# Designing a minibinder against a BlaI/MecI/CopY family regulator

The target is a BlaI/MecI/CopY family transcriptional regulator from Nocardioides.

Target sequence: MRQFGDLEAVVMDHLWSTGEPLTVRDVLERIDRDPPLAYTTVLTVMDNLHRKGFLTRKKTGRAFAYQPTKDRSAHTAELMHELLSGSGDSSVTLLRFLDQMSPAEVKRLKRALGD

Starting binder sequence: QLFSAEESHEAYARLAEEFPAFDDFLEAETAAEKRRAFEALLEGIDRRAEEEGGEEWRRYRRDVVANLEPLVEQAEAEEEAAQ

This is the structural model for those sequences.
């Protein structure tokens, strides 16, 4: 199972939350740290995420704007699928997961599936 | 010796404005393209150091090597592993 490093996760969270393409500068300005991160630190993370296939980019003027290849829910669903595929018996794993849900959560899920 | 975080922002904005090789570096799709653009960026910086007196531009060079060459090396390693 693949997980983001700490700064990678922060960058992805900003890109998913914003919902529009961002440049390295845009991301740098949104990350509220003291001391602030160096430009090259954010560039490195975004370049790595792009090369790993988590971001696409398009040139706008003189800079690249990056956006996630998948939205947050699609990415999360892919991770859940990978976990289930690695569990040996995905039906049993799903039943165990559902058993841990509250009755309210189960009712909401049944409604979403059965309408 | 290297740029602080605040200095880095201005320094790399200046590189983007003044050196086409930095755009080429960002646009590179292959490790070979990225290496070539990196080397061209260093050559451009070295030329400015000769023309303008070199202490500031040598600092740019050190920062570019320290921070951008690892991206080139990573791209090269990934392509090597994929073959």
């Amino acid at each position: 199972m693949r997980q983001f490093g700490d700064l990678e996760a922060v960058v992805m969270d900003h890109l998913w939350s914003t919902g529009e393409p961002l440049t390295v500068r845009d991301v740098l300005e949104r990350i509220d740290r003291d001391p602030p991160l160096a430009y090259t630190t954010v560039l490195t993370v975004m370049d790595n995420l792009h090369r790993k296939g988590f971001l696409t980019r398009k040139k706008t003027g003189r800079a690249f704007a990056y956006q996630p290849t998948k939205d947050r829910s699609a990415h999360t669903a892919e991770l859940m699928h990978e976990l289930l595929s690695g569990s040996g018996d995905s039906s049993v794993t799903l039943l165990r997961f559902l058993d841990q849900m509250s009755p309210a959560e189960v009712k909401r899920l049944k409604r979403a599936l059965g309408d | 010796q290297l740029f602080s975080a605040e200095e880095s922002h201005e320094a790399y904005a200046r590189l983007a404005e003044e050196f086409p090789a930095f755009d080429d570096f960002l646009e590179a799709e292959t490790a070979a393209e990225k290496r070539r653009a990196f080397e061209a960026l260093l050559e451009g910086i070295d030329r400015r150091a000769e023309e303008e007196g070199g202490e500031e531009w040598r600092r740019y060079r050190r920062d570019v090597v320290a921070n951008l060459e690892p991206l080139v090396e990573q791209a090269e390693a990934e392509e090597e592993a994929a073959q």

All structures and effects described here come from computation, not from experiment.

## Contacts near the target's Phe64 and Tyr39

Bearing the replacement Leu26 to Tyr, the binder is predicted to bind less strongly than the starting design, our first baseline. Leu26, in binder helix 2, rests against the target's Leu43 and Phe64, and its backbone hydrogen-bonds to target Arg57. The tyrosine design has no reliable placement, perhaps because the larger, polar-tipped ring does not fit.

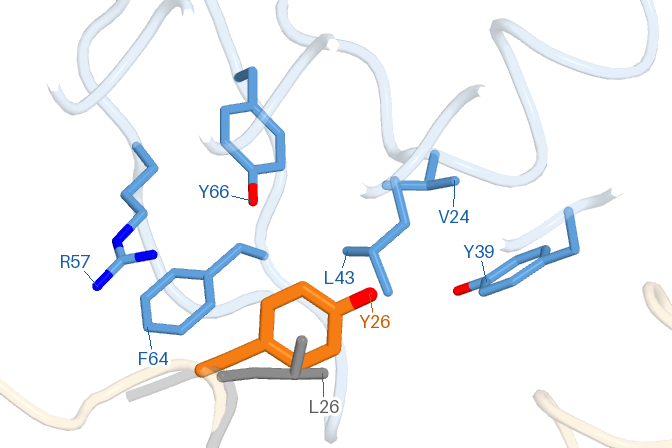
Leu26 to Tyr near target Leu43, Arg57 and Phe64, with the old side chain gray, the new one orange and target residues blue. The close-ups each come from a single predicted structure, whose polar contacts are dashed; the discussion ignores those that don't recur across predictions.

Predicted affinity for Ser8 to Tyr is compromised. Ser8, in binder helix 1, touches target Ala38 and hydrogen-bonds to the backbone of target Tyr39. The new complex is uncertain, but a serine that reaches the main chain probably leaves little room for a ring.

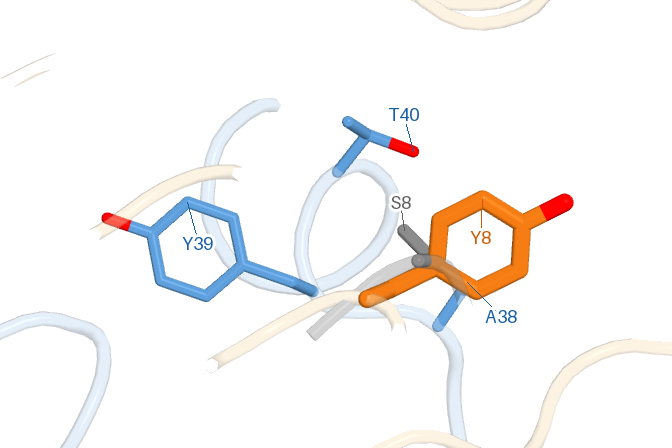
Ser8 to Tyr beside target Ala38, Tyr39 and Thr40.

## Binder helix 4 and the target's Thr40 to Arg51 stretch

Asn67 to Ser is probably indistinguishable from the baseline in predicted binding. Both side chains lie against target Thr40 from binder helix 4, and serine adds a hydrogen bond to it. That bond may merely repay the cost of shedding water.

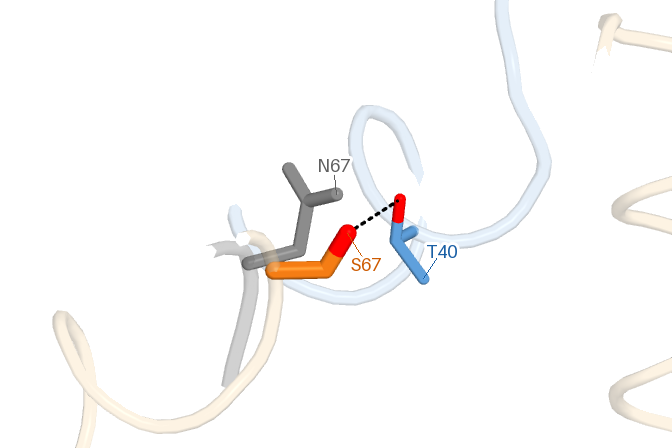
Asn67 to Ser beside target Thr40.

With Asn67 to Gly, the binder is predicted to bind more strongly, and this becomes the baseline. Glycine only grazes target Thr40 and Thr44, so the asparagine contact appears dispensable. Removing the side chain may let the helices settle together, though the contacts alone do not explain the gain.

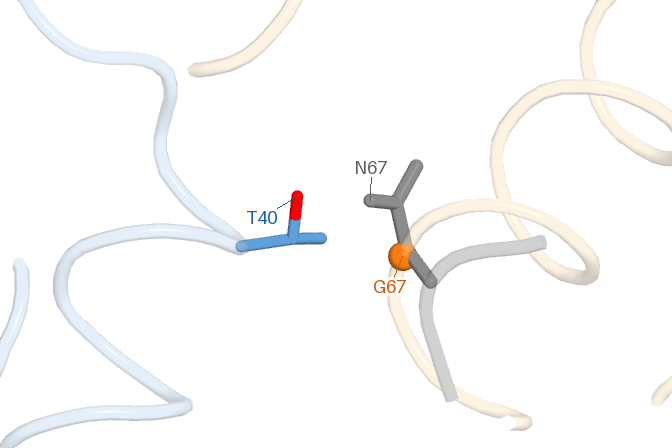
Asn67 to Gly beside target Thr40.

For Ala13 to Glu with Leu71 to Met, predicted affinity is improved, and both enter the baseline. In binder helix 1, alanine scarcely reaches target Arg25, whereas glutamate lies along it and forms a salt bridge. In helix 4, flexible methionine keeps leucine's contacts with target Leu43 and Thr44 and extends to Asp47. Either replacement could account for the gain.

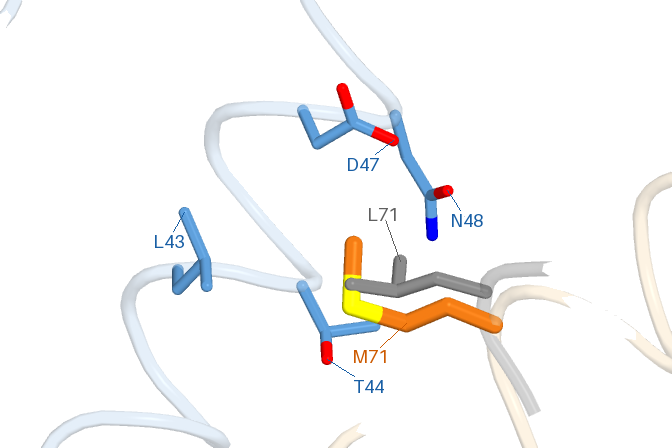
Leu71 to Met among target Leu43, Thr44, Asp47 and Asn48.

Ala5 to Trp with Glu78 to Tyr is expected to bind far more loosely than the baseline. Binder Ala5 touches the target's loop at Pro36, and Glu78 forms a salt bridge with target Arg51. No dependable complex emerges, so crowding at the loop and loss of the charge pair both remain possible causes.

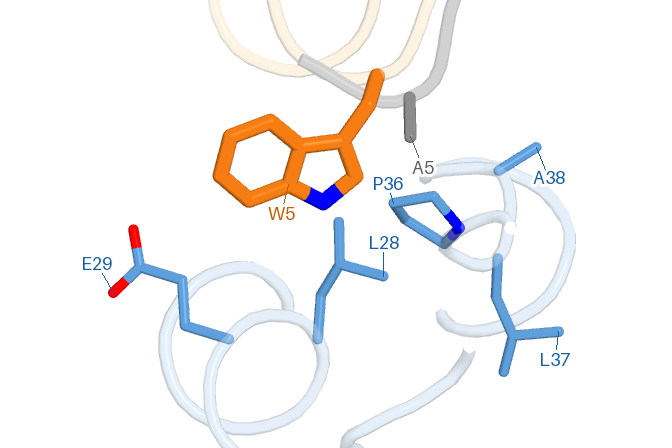
Ala5 to Trp near target Leu28, Pro36, Leu37 and Ala38.

Bearing Ser8 to Trp, Tyr12 to Leu and Met71 to Asn, the binder is predicted to bind much less strongly, and its position is unresolved. The design gives up serine's bond to the target's Tyr39 backbone, the ring that covers target Tyr39 and Thr40, and methionine's nonpolar reach to target Leu43. We cannot apportion the loss.

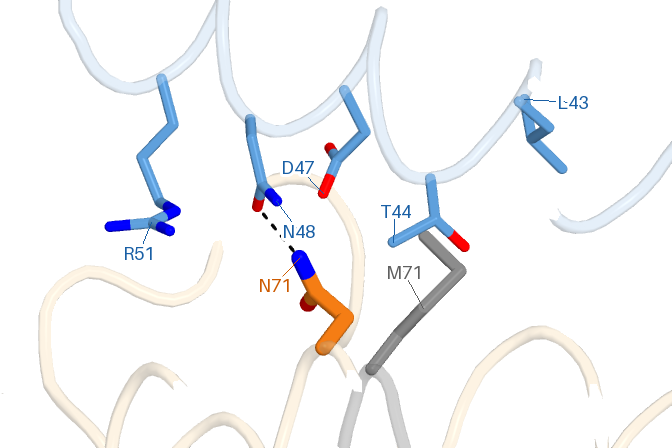
Met71 to Asn near target Leu43, Thr44 and Asp47.

Predicted affinity for Glu78 to Gln is essentially unaltered, so Glu78 stays. The salt bridge with target Arg51 becomes a hydrogen bond, and binder His9 gains a bond to the backbone of target Leu37. A neutral polar partner seems adequate for Arg51.

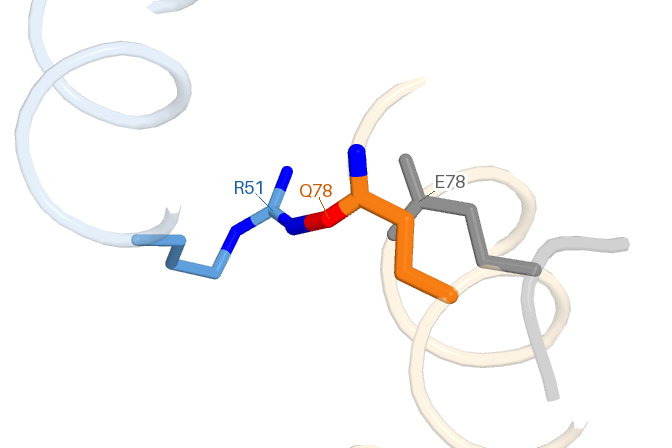
Glu78 to Gln beside target Arg51.

## Binder helix 1 and neighboring contacts

Tyr12 to Val with Leu26 to Gly is predicted to be far looser than the baseline, with no trustworthy placement. Both replacements shrink side chains that cover the target, at Tyr39 and Thr40 and at Leu43 and Phe64 respectively. Less buried surface is a likely cause, and glycine may also loosen binder helix 2.

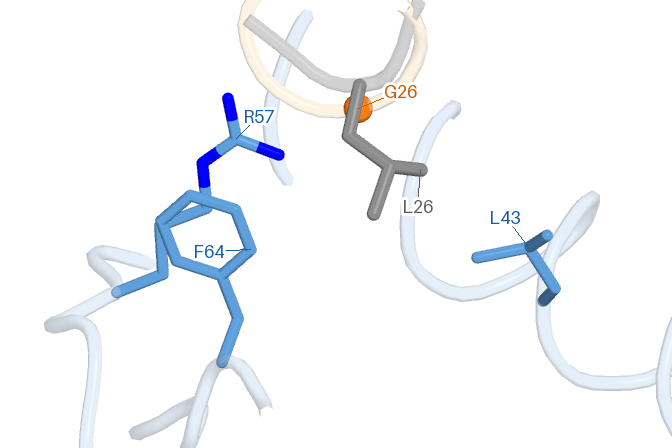
Leu26 to Gly, laid onto the earlier design's pose, with target Leu43, Arg57 and Phe64.

With Ala5 to Leu, Glu17 to Arg and Gln74 to Arg, the binder is expected to bind much less strongly. Leucine keeps the contact with target Pro36 and adds Leu28. However, binder residue 17 nearly loses touch with target Arg62, and binder Arg74 presses against target Arg51, which glutamine only brushed. Repulsion between like charges plausibly outweighs the added contact.

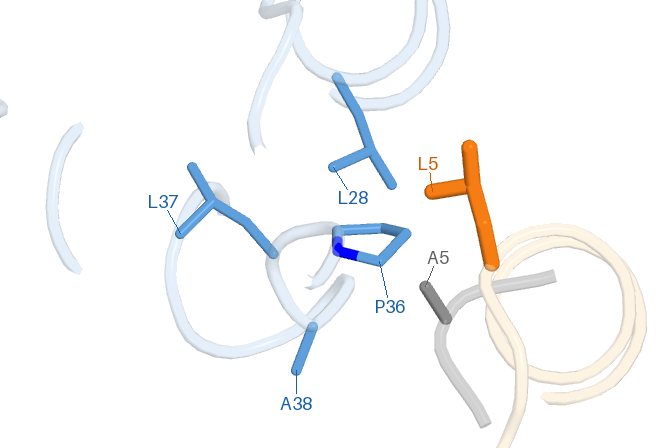
Ala5 to Leu near target Leu28, Pro36, Leu37 and Ala38.

Predicted affinity for Tyr12 to Leu with Gln74 to Ser is severely compromised, and the binding arrangement is uncertain. Binder Gln74 only skims target Asn48 and Arg51, whereas Tyr12 lies against target Tyr39 and Thr40. The lost ring is therefore the likelier cause, although it is not tested alone.

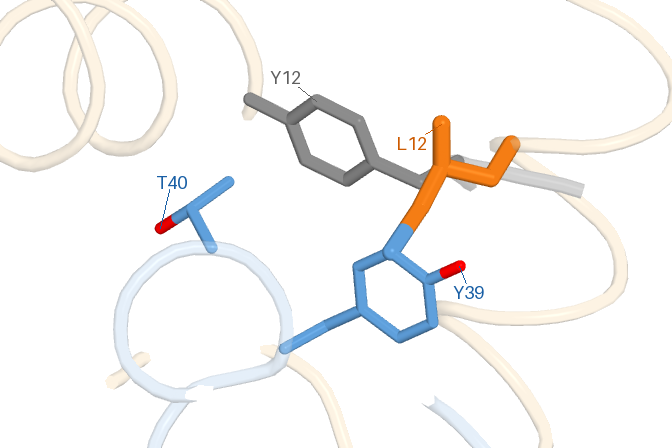
Tyr12 to Leu beside target Tyr39 and Thr40.

Glu13 to Arg, Met71 to Phe and Gln74 to Ala together are expected to be far looser than the baseline. The first turns a partner of target Arg25 into a like charge, the second puts a rigid ring where methionine fits against target Leu43 and Thr44, and the third trims a marginal contact. Without a credible complex, repulsion and poor fit remain conjectures.

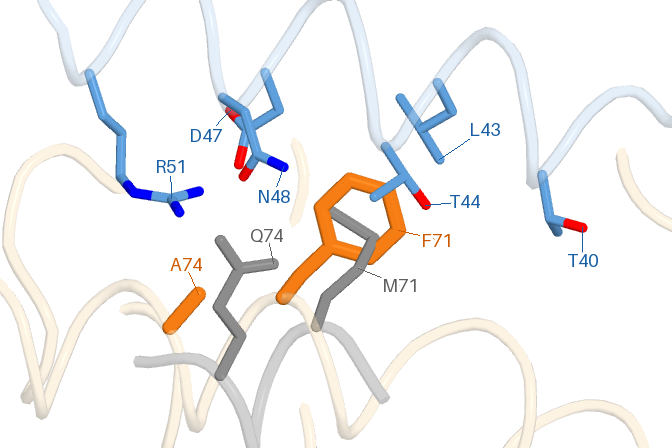
Met71 to Phe and Gln74 to Ala along target Leu43, Thr44, Asp47, Asn48 and Arg51.

Bearing Ser8 to Arg, Glu17 to Gln and Glu27 to Gln, the binder is predicted to bind much less strongly and cannot be placed reliably. A long side chain again displaces the serine bonded to target Tyr39. The glutamates, which touch target Arg62 and Phe64 respectively, lose their charge, probably weakening attraction to this basic surface.

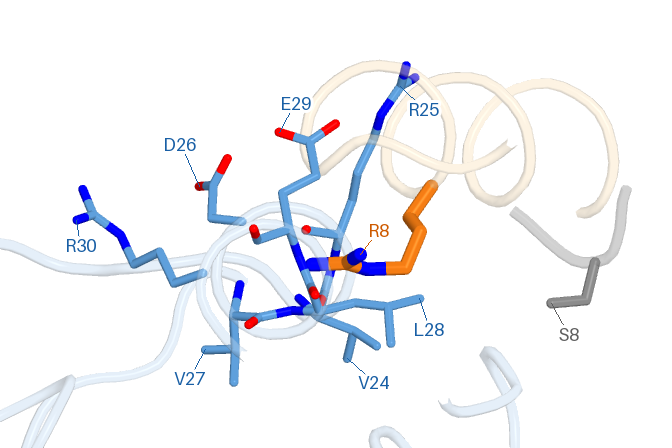
Ser8 to Arg, laid onto the earlier design's pose, with target Val24 through Arg30.

Predicted affinity for His9 to Val is improved, and valine joins the baseline. In the preceding baseline histidine touches target Leu28, whereas valine nestles against target Arg25 and Tyr39. Elsewhere, binder Glu10 gains a salt bridge to target Arg25, Glu13 gains one to target Arg62, and Gln74 hydrogen-bonds to target Asn48. The compact side chain may let the whole binder seat better.

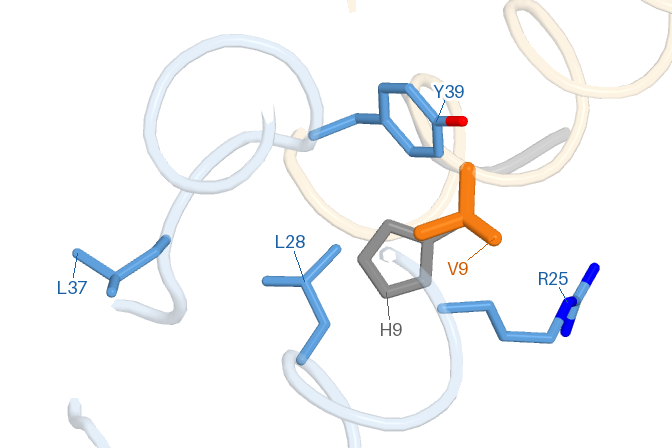
His9 to Val among target Arg25, Leu28, Leu37 and Tyr39.

## The target's Arg57 to Phe64 hairpin and Arg25

Ala16 to Phe, Asp23 to Lys and Lys34 to Arg together are predicted to be tighter than the baseline, and all are carried forward. Alanine hardly reaches the target, but phenylalanine spreads from helix 1 across target Gly61, Arg62, Ala63 and Phe64. Binder Lys23 forfeits aspartate's salt bridge to target Lys59. Arg34, in binder helix 3, keeps the bridge to target Asp47 but approaches the like charge of Arg51. The ring is the most plausible contributor, though no design isolates it.

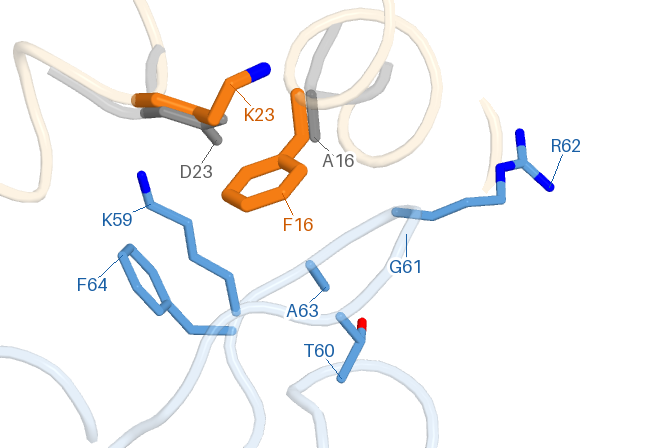
Ala16 to Phe and Asp23 to Lys beside target Lys59 through Phe64.

With Leu26 to Pro, the binder is predicted to bind far less strongly, and its placement is unclear. Proline lacks leucine's reach toward target Leu43 and Phe64. It may also distort helix 2, disturbing the backbone hydrogen bond to target Arg57.

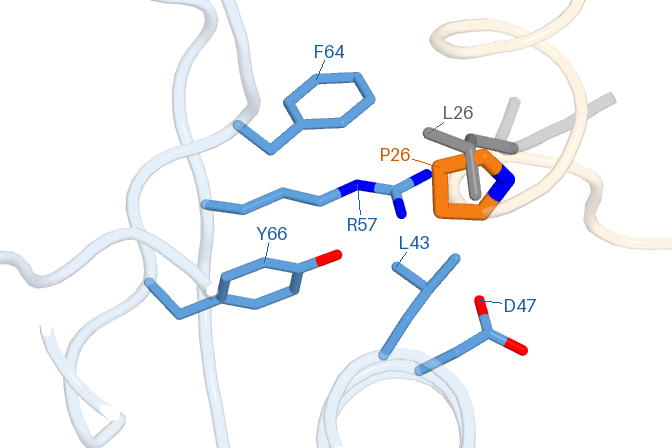
Leu26 to Pro, laid onto the earlier design's pose, with target Leu43, Arg57 and Phe64.

Predicted affinity for Val9 to Glu with Glu13 to Arg is severely compromised, with no convincing complex. Glutamate puts a charge where valine meets target Arg25 and Tyr39, while arginine removes salt bridges to target Arg25 and Arg62. Burying a charge and opposing two arginines could each be costly.

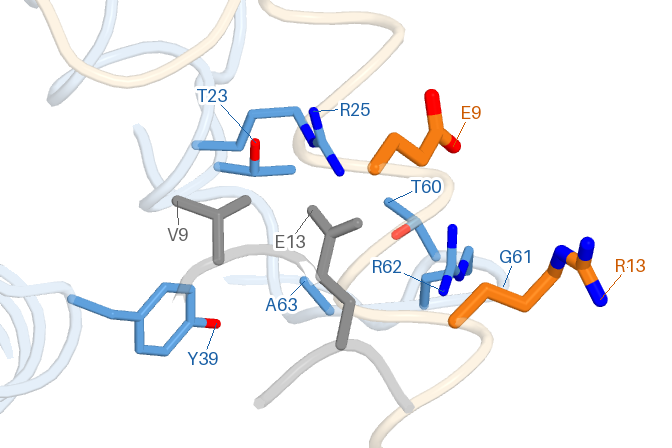
Val9 to Glu and Glu13 to Arg, laid onto the earlier design's pose, with target Arg25, Tyr39 and Arg62.

## What the target wants

The best design carries Val9, Glu13, Phe16, Lys23, Arg34, Gly67 and Met71. It is predicted to bind far more strongly than the starting design, through a confidently modelled interface.

Final binder sequence: QLFSAEESVEAYERLFEEFPAFKDFLEAETAAERRRAFEALLEGIDRRAEEEGGEEWRRYRRDVVAGLEPMVEQAEAEEEAAQ

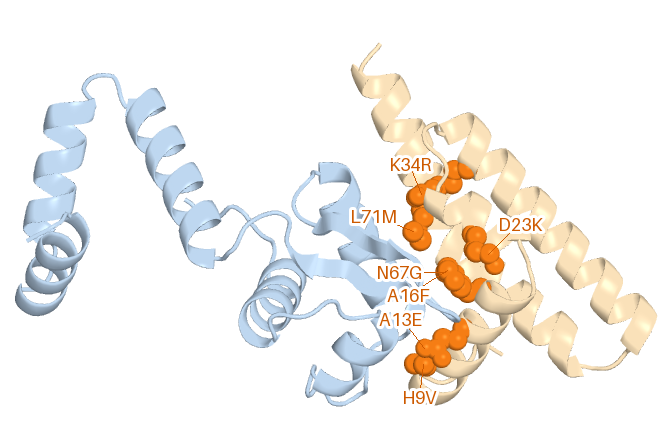
The final complex, with the target pale blue, the binder pale orange and side chains that differ from the start as orange spheres.

The predictions favor a fitted, largely nonpolar center. Binder Val9 and Tyr12 meet target Tyr39, Phe22, Leu26 and Met71 surround target Leu43, and Phe16 covers the target loop leading to Phe64. They also favor a small Ser8 that bonds to the target's backbone, and glycine at binder position 67.

Around this center, the favored design sets binder Glu10, Glu13 and Glu17 against target Arg25 and Arg62, Glu27 against target Lys59, and Arg34 against target Asp47. Binder Gln74 bonds to target Asn48, and either glutamate or glutamine at binder position 78 suits target Arg51.

The predictions argue against bulk at binder position 8, against tyrosine or proline at 26, and against shrinking Tyr12 or Leu26. They also disfavor arginine at binder positions 13, 17 and 74, facing the target's own arginines. Only tyrosine at 8 and tyrosine and proline at 26 are tested alone, so the other warnings are less certain.